The target was a DUF6966 domain-containing protein from Alteromonadales, possibly a single domain of it.

Target sequence: MFDDMLSEMIELLKKSGNEHWTNWFQIAYDFNQSGKASESYRKVLGAYGGMGSFNDVFWNLPETEFARLEYLKGEIWNYAKANV

Starting antibody Fv, numbered sequentially along each chain: VH: EVQLVESGPALVKPTQTLTLTCSFSGFSLSTSGVGVSWIRQPPGKALEWLALIYYFGGSDYITYSSSLKTRLTISKDTSKSQVVLTMTNMDPVDTATYYCARTGGDLYPTGSPLDLWGRGTLVTVSS VL: QPVLTQPPSASGTPGQRVTISCSGSSSFIRRSYISWYQQVPGTAPKLLIYGNNNRPSGVPDRFSGSKSATSASLAISGLQSEDEADYYCAALDRSGNRRYVFGGGTKLTVL

Predicted complex (target, then binder):
Amino acid sequence: MFDDMLSEMIELLKKSGNEHWTNWFQIAYDFNQSGKASESYRKVLGAYGGMGSFNDVFWNLPETEFARLEYLKGEIWNYAKANV
Amino acid sequence: EVQLVESGPALVKPTQTLTLTCSFSGFSLSTSGVGVSWIRQPPGKALEWLALIYYFGGSDYITYSSSLKTRLTISKDTSKSQVVLTMTNMDPVDTATYYCARTGGDLYPTGSPLDLWGRGTLVTVSS
Amino acid sequence: QPVLTQPPSASGTPGQRVTISCSGSSSFIRRSYISWYQQVPGTAPKLLIYGNNNRPSGVPDRFSGSKSATSASLAISGLQSEDEADYYCAALDRSGNRRYVFGGGTKLTVL
């Protein structure tokens, strides 16, 4: 569930060409796959820092994929916030 | 407790430079992801966004309305909890109530609404 | 520059449900979170809805927001006389520089 959402979002981030946020969420994914769930949640939440952060990036993606990334962004935050 | 208050002259003559100050309390522009915008509203007309200043990752970022950018300067003094807007070459069409508002706000991905507004200050431009 | 378009006026009677639309290009609307502001005459705007459909604390649940491919809507159910105000939709345009875009406003009259 959480790791599937992370994996899908990472693929969209790669397609968008955003290396910074791709690497950020890859680290969170790797924590999760190593059984370090709390570290994964904290790493995820660290991206959501208001204006200028992951919150308001404009993705270089077609409209449908842009909307999908924004949906996953919301769901991933909700999951990490509830389990941290 | 969290509030913004606009101050400046009520009357400005054409061609003069307007300087407005937004004094705020209950939050800081040293907090990453938080900012202040200026918005104006001519009497009986729609809201028009003018400028934004926000802080992120150790730096300040500034944007202006594309149509007014050559006339606008926004700055902040974090120690005084103030944001200042300067608008050059005032004209009677610039008569409006000027508001400052807090921007950003949420730590989750649902936009950056203008979640708190000052009361506004009316600026009349007349000879 | 993106444009958000609202009808200039709307009306309803107490108890009715009224909707106010906010339209724009598909590319802008689909990529944007829409916020709504209420402005009672003689007062400053107040945040009513953010993130398309979220209410800040203190906003009654009879106010709701929604978004489709080319438009957003503010709905007011159980209309009350104090709902008579101007309503603005807005969004942050995140492309390039960050700029706010406001709709032209809708004057709601409660008959």

All structures described here, and all gains, losses and unchanged outcomes, were computed rather than measured.

## Round 1: VH G33, VH G104 and VL R94

Together, VH G33->D, VH G104->N and VL R94->S were predicted to bind far more weakly than the starting design. The variant could not be placed reliably on the target. VH G33 had made a backbone hydrogen bond with target M51, and VL R94 a salt bridge with target E70, while VH G104 had no stable contact. No single mutation could be blamed.

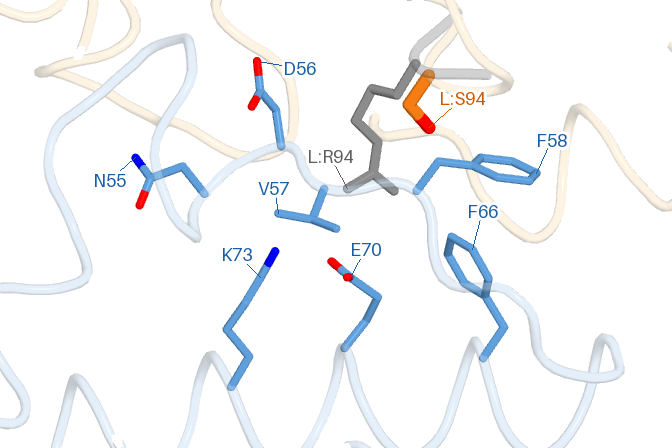
VL R94->S overlaid on the earlier pose near target D56, F58 and E70, with the old side chain gray, the new one orange and target residues blue. Each close-up shows one of several predicted models, with close polar atoms joined by dashes; the discussion ignores those that don't recur across predictions.

## Round 2: VH S112, VL S26 and VL S27

With VH S112->Y, VL S26->N and VL S27->N, the modelled interaction became much weaker. VH S112 had grazed target M51 and D56, and both VL serines had grazed E63. The tyrosine may have been too bulky, but the uncertain binding geometry left this unresolved.

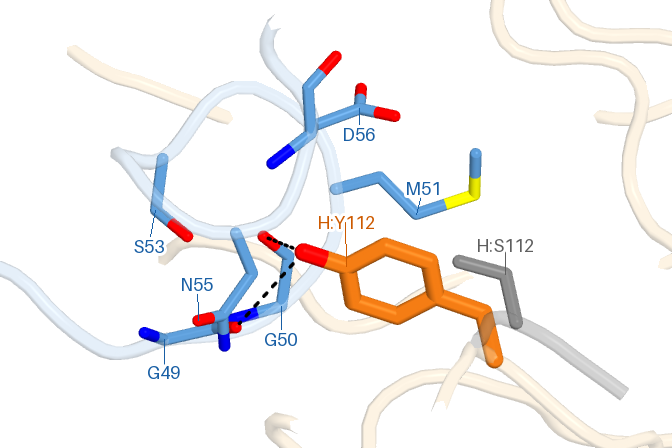
VH S112->Y near target M51, N55 and D56.

## Round 3: VH D106 and VL R98

VH D106->S with VL R98->K was predicted to stabilize the complex and became the running best. In CDR-H3, the serine packed against target G49, whereas the aspartate had lacked a steady partner. In CDR-L3, lysine kept the packing on target M51 and the salt bridge to D56, although a hydrogen bond to the D56 backbone disappeared. Shedding an unpaired charge may have helped, but neither mutation was tested alone.

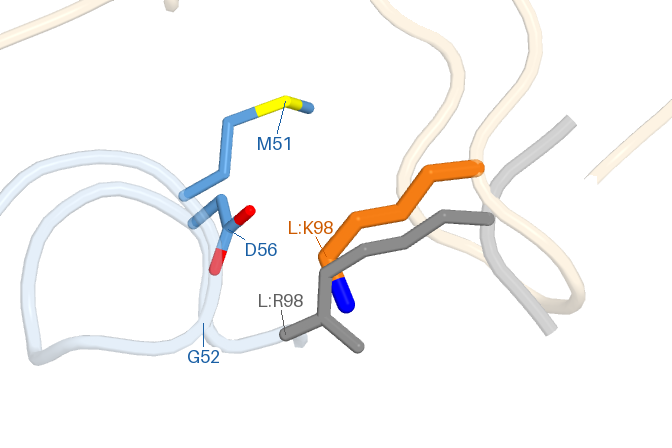
VL R98->K beside target M51, G52 and D56.

## Round 4: VH P109, VL R31 and VL R94

Combining VH P109->I, VL R31->I and VL R94->Y was predicted to destabilize the complex severely, and no dependable pose emerged. All three original residues had engaged aromatic side chains on the target: VH P109 met Y48 and W77, and both arginines met F58 and F66. The replacements also removed two positive charges near an acidic surface.

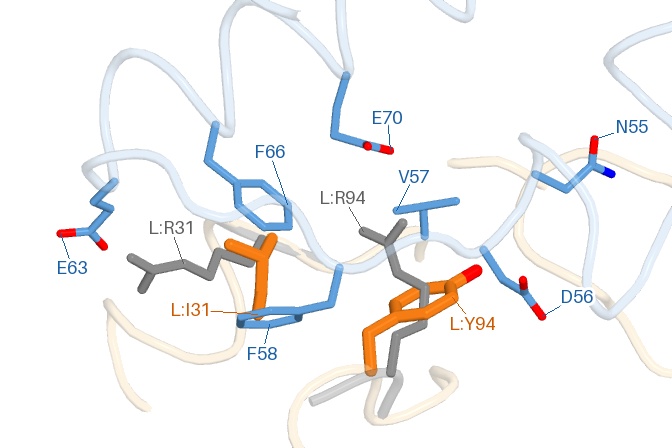
VL R94->Y and VL R31->I overlaid on the earlier pose near target F58, E63, F66 and E70.

## Round 5: VL R94 and VL S95

A variant carrying VL R94->Y and VL S95->P was predicted to bind much more weakly than the running best. Both CDR-L3 residues had rested against target F58. Proline restricts the backbone and might have distorted the loop, but the new pose was too uncertain to interpret.

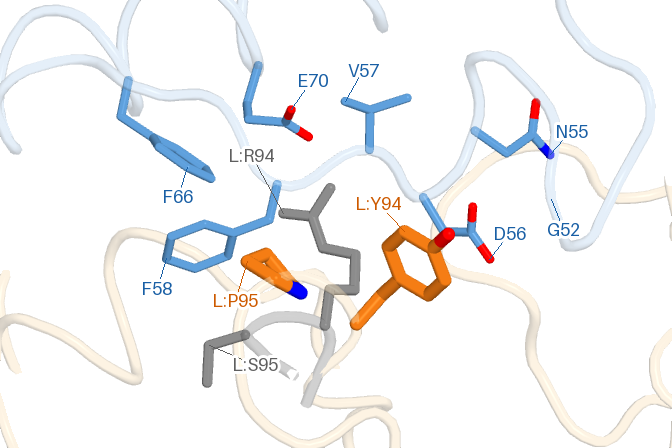
VL R94->Y and VL S95->P overlaid on the earlier pose near target D56, F58 and E70.

## Round 6: VL R94

On its own, VL R94->Y weakened the modelled interaction greatly. Tyrosine still packed against target D56 and F58, but lost the F66 contact, the hydrogen bond to the V57 backbone and the salt bridge to E70. Arginine's reach and charge apparently outweighed any repulsion from nearby target K73. This mutation could have sufficed to explain the previous two losses.

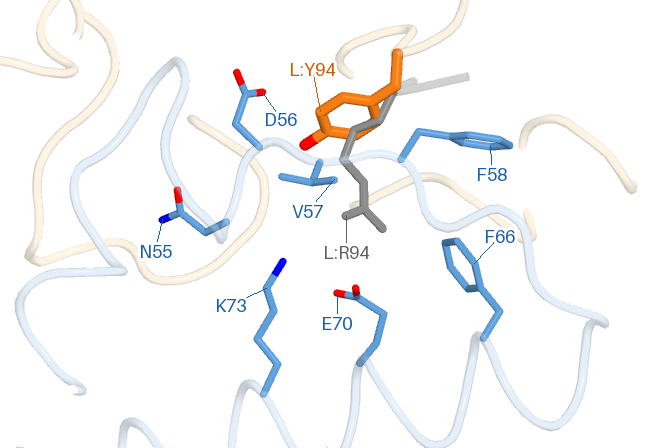
VL R94->Y among target D56, V57, F58, E70 and K73.

## Round 7: VH Y54

The VH Y54->N variant was predicted to bind more tightly and became the running best. Where the CDR-H2 tyrosine had packed on target M51, asparagine hydrogen-bonded to the backbone of G49 and M51. Nearby VH F56 gained contacts with target W21, A47 and G49, although VH G33 lost its bond to M51. A small amide probably suited this glycine-rich loop, whose backbone is readily accessible.

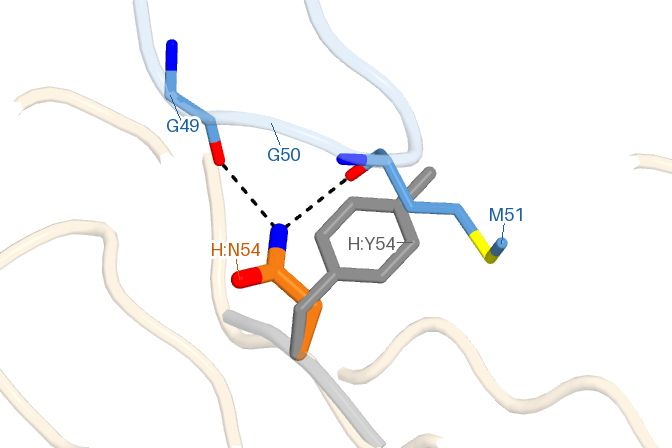
VH Y54->N near target G49, G50 and M51, with the old binder overlaid on the new pose.

## Round 8: VH Y61

VH Y61->F left predicted binding essentially unchanged, and tyrosine was retained. Both rings packed against target M51 and G52, suggesting that the hydroxyl contributed little.

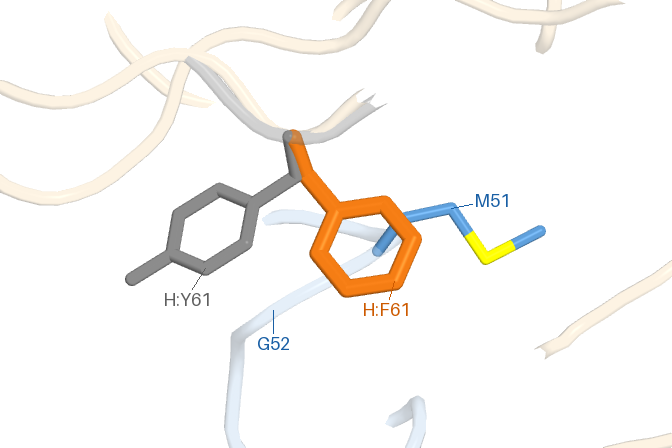
VH Y61->F beside target M51 and G52.

## Round 9: VH T110 and VL Y33

Pairing VH T110->R with VL Y33->L was predicted to destabilize the complex substantially. The arginine formed a salt bridge with target E70, which threonine had only brushed. Leucine, however, gave up the tyrosine's packing and hydrogen bond with that same glutamate. The new charge pair may not have repaid this loss, or may itself have disturbed the site.

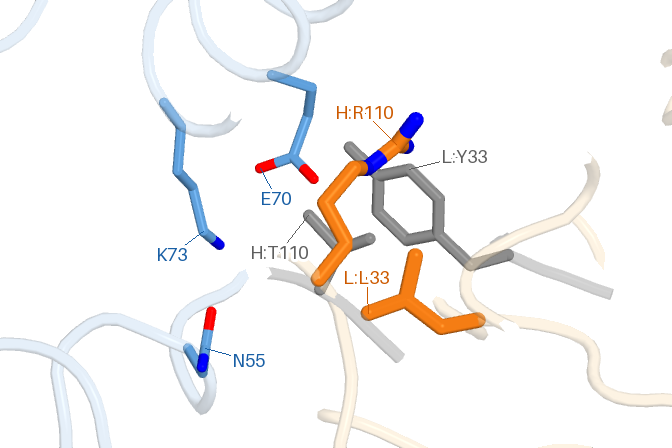
VH T110->R and VL Y33->L near target N55, E70 and K73.

## Round 10: VL Y33 and VL R94

The modelled interaction was far weaker after VL Y33->H and VL R94->E. Histidine preserved a hydrogen bond to target E70, but glutamate abolished the salt bridge there and placed a negative charge beside target D56. VH N54 also lost both backbone bonds. Charge reversal was the likelier cause, though it was not isolated.

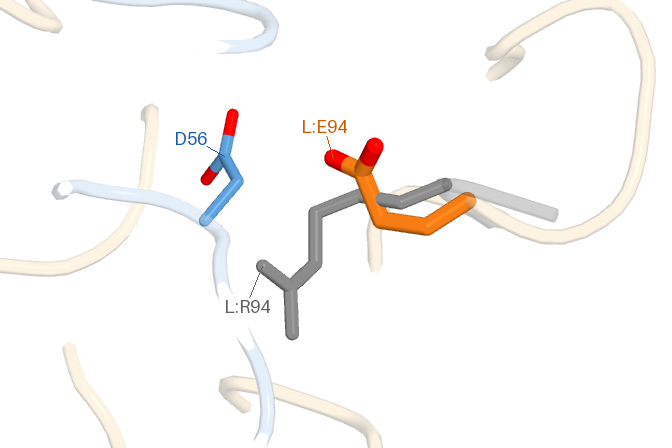
VL R94->E beside target D56, with the old binder overlaid on the new pose.

## Round 11: VH L52

Predicted binding fell sharply with VH L52->A. Leucine had packed against target M51, which alanine scarcely reached, and VH Y61 also lost contact with that methionine. New contacts from VH S106 to target Y48 did not compensate, suggesting that M51 needed close hydrophobic cover.

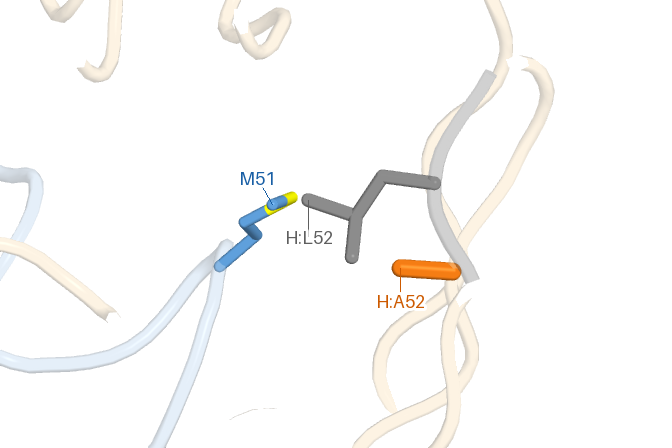
VH L52->A beside target M51.

## Round 12: VH S106 and VL R31

VH S106->V with VL R31->D was predicted to bind far more weakly. Valine engaged more of the target than serine had, packing on L45 and hydrogen-bonding through its backbone to Y48 and W77. Aspartate kept the arginine's contact with target F58 but lost F66. A negative charge near target E63 may have been costly, although the two effects were inseparable.

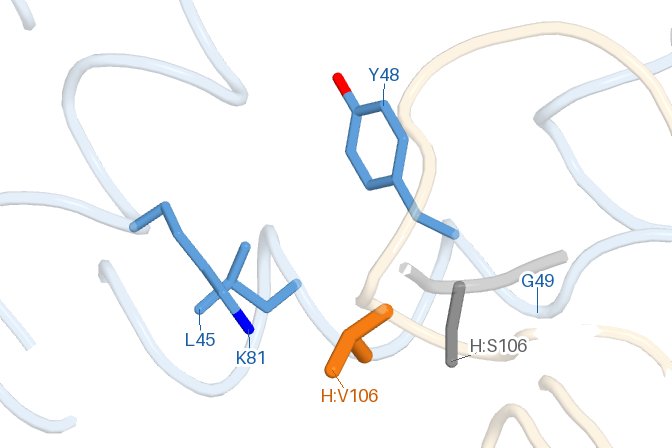
VH S106->V near target L45, Y48, G49 and K81.

## Round 13: VH Y55

The single mutation VH Y55->D was predicted to destabilize the complex markedly. Tyrosine had only skimmed target G49, and aspartate made no lasting contact, so direct interactions did not explain the size of the effect. The ring may have supported the shape of CDR-H2.

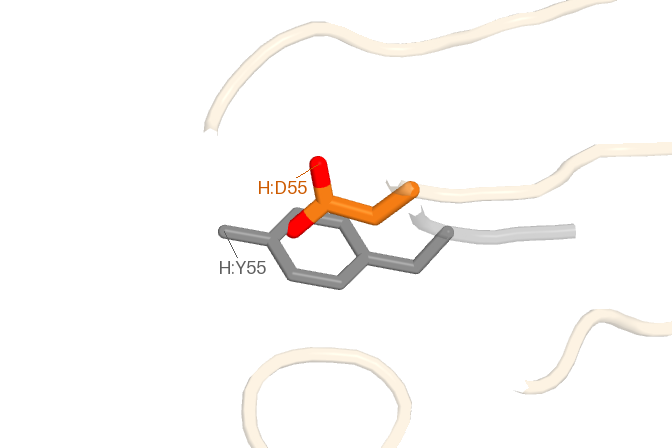
VH Y55->D, with no target residue close enough to be drawn.

## Round 14: VL S95

With VL S95->L, the modelled interaction got weaker. Both residues packed on target F58, but VL R30 lost contact with target E63, VL R31 with F66, and VL K98 lost a backbone bond it had regained with D56. The larger side chain may have displaced its neighbours.

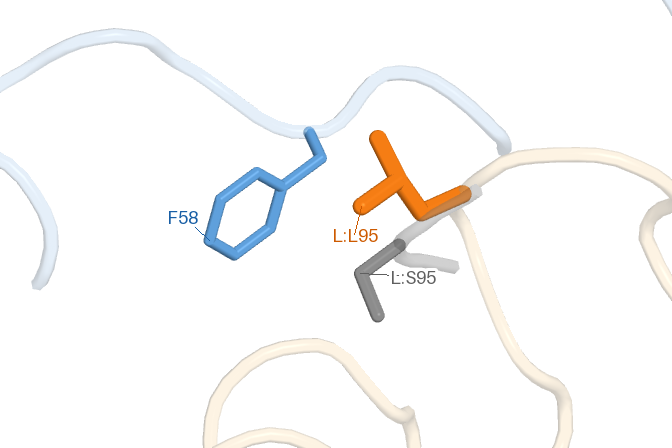
VL S95->L beside target F58.

## Round 15: VH L107, VH T110 and VL R31

Together, VH L107->D, VH T110->F and VL R31->K were predicted to bind more tightly and were kept. Leucine had hardly reached target W77, whereas aspartate formed a salt bridge with K81. Phenylalanine replaced threonine's glancing contacts with packing on target K73 and G74, plausibly because glycine leaves room on a helix for a ring. Lysine retained the positive charge and the F58 contact, but lost F66. Their individual contributions remained unknown.

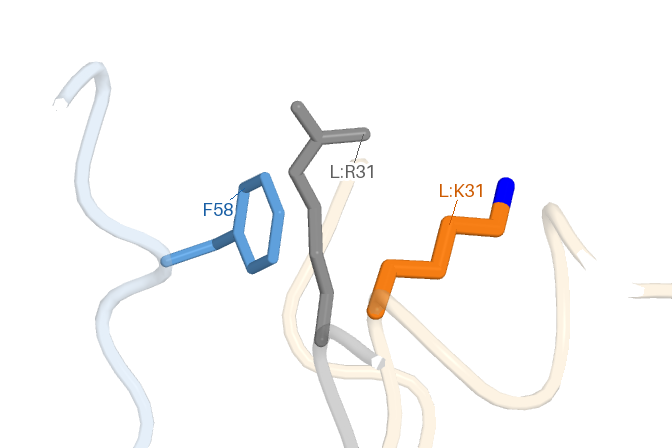
VL R31->K beside target F58, with the old binder overlaid on the new pose.

## What the predictions favored

The best design overall carried VH Y54->N, D106->S, L107->D and T110->F, with VL R31->K and R98->K. It had a confidently modelled interface and was predicted to bind far more tightly than the start.

Final design: VH: EVQLVESGPALVKPTQTLTLTCSFSGFSLSTSGVGVSWIRQPPGKALEWLALINYFGGSDYITYSSSLKTRLTISKDTSKSQVVLTMTNMDPVDTATYYCARTGGSDYPFGSPLDLWGRGTLVTVSS VL: QPVLTQPPSASGTPGQRVTISCSGSSSFIRKSYISWYQQVPGTAPKLLIYGNNNRPSGVPDRFSGSKSATSASLAISGLQSEDEADYYCAALDRSGNKRYVFGGGTKLTVL

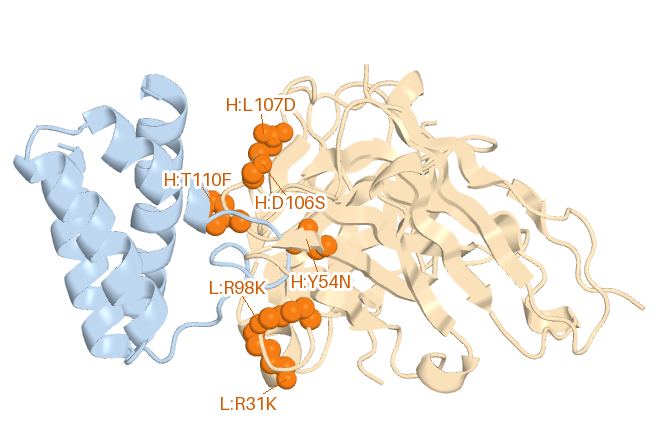
The final complex, with the target pale blue, the binder pale orange and side chains differing from the start as orange spheres.

Around the target's glycine-rich loop, the predictions favored hydrophobic cover for M51, from leucine at VH 52 and an aromatic ring at VH 61, and a small amide at VH 54 to bond with the backbone. Near target D56 and E70, they favored arginine at VL 94, accompanied by tyrosine at VL 33 and lysine at VL 98. Along the helix bearing K73, G74, W77 and K81, the best design offered proline at VH 109, an aromatic ring at VH 110 and an acid at VH 107, although these were never tested individually.

The predictions disfavored replacing VL R94, shrinking VH L52, enlarging VL S95 to leucine and exchanging VH Y55 for an acid. Less certainly, they argued against negative charge on the VL loops facing the target's acidic residues.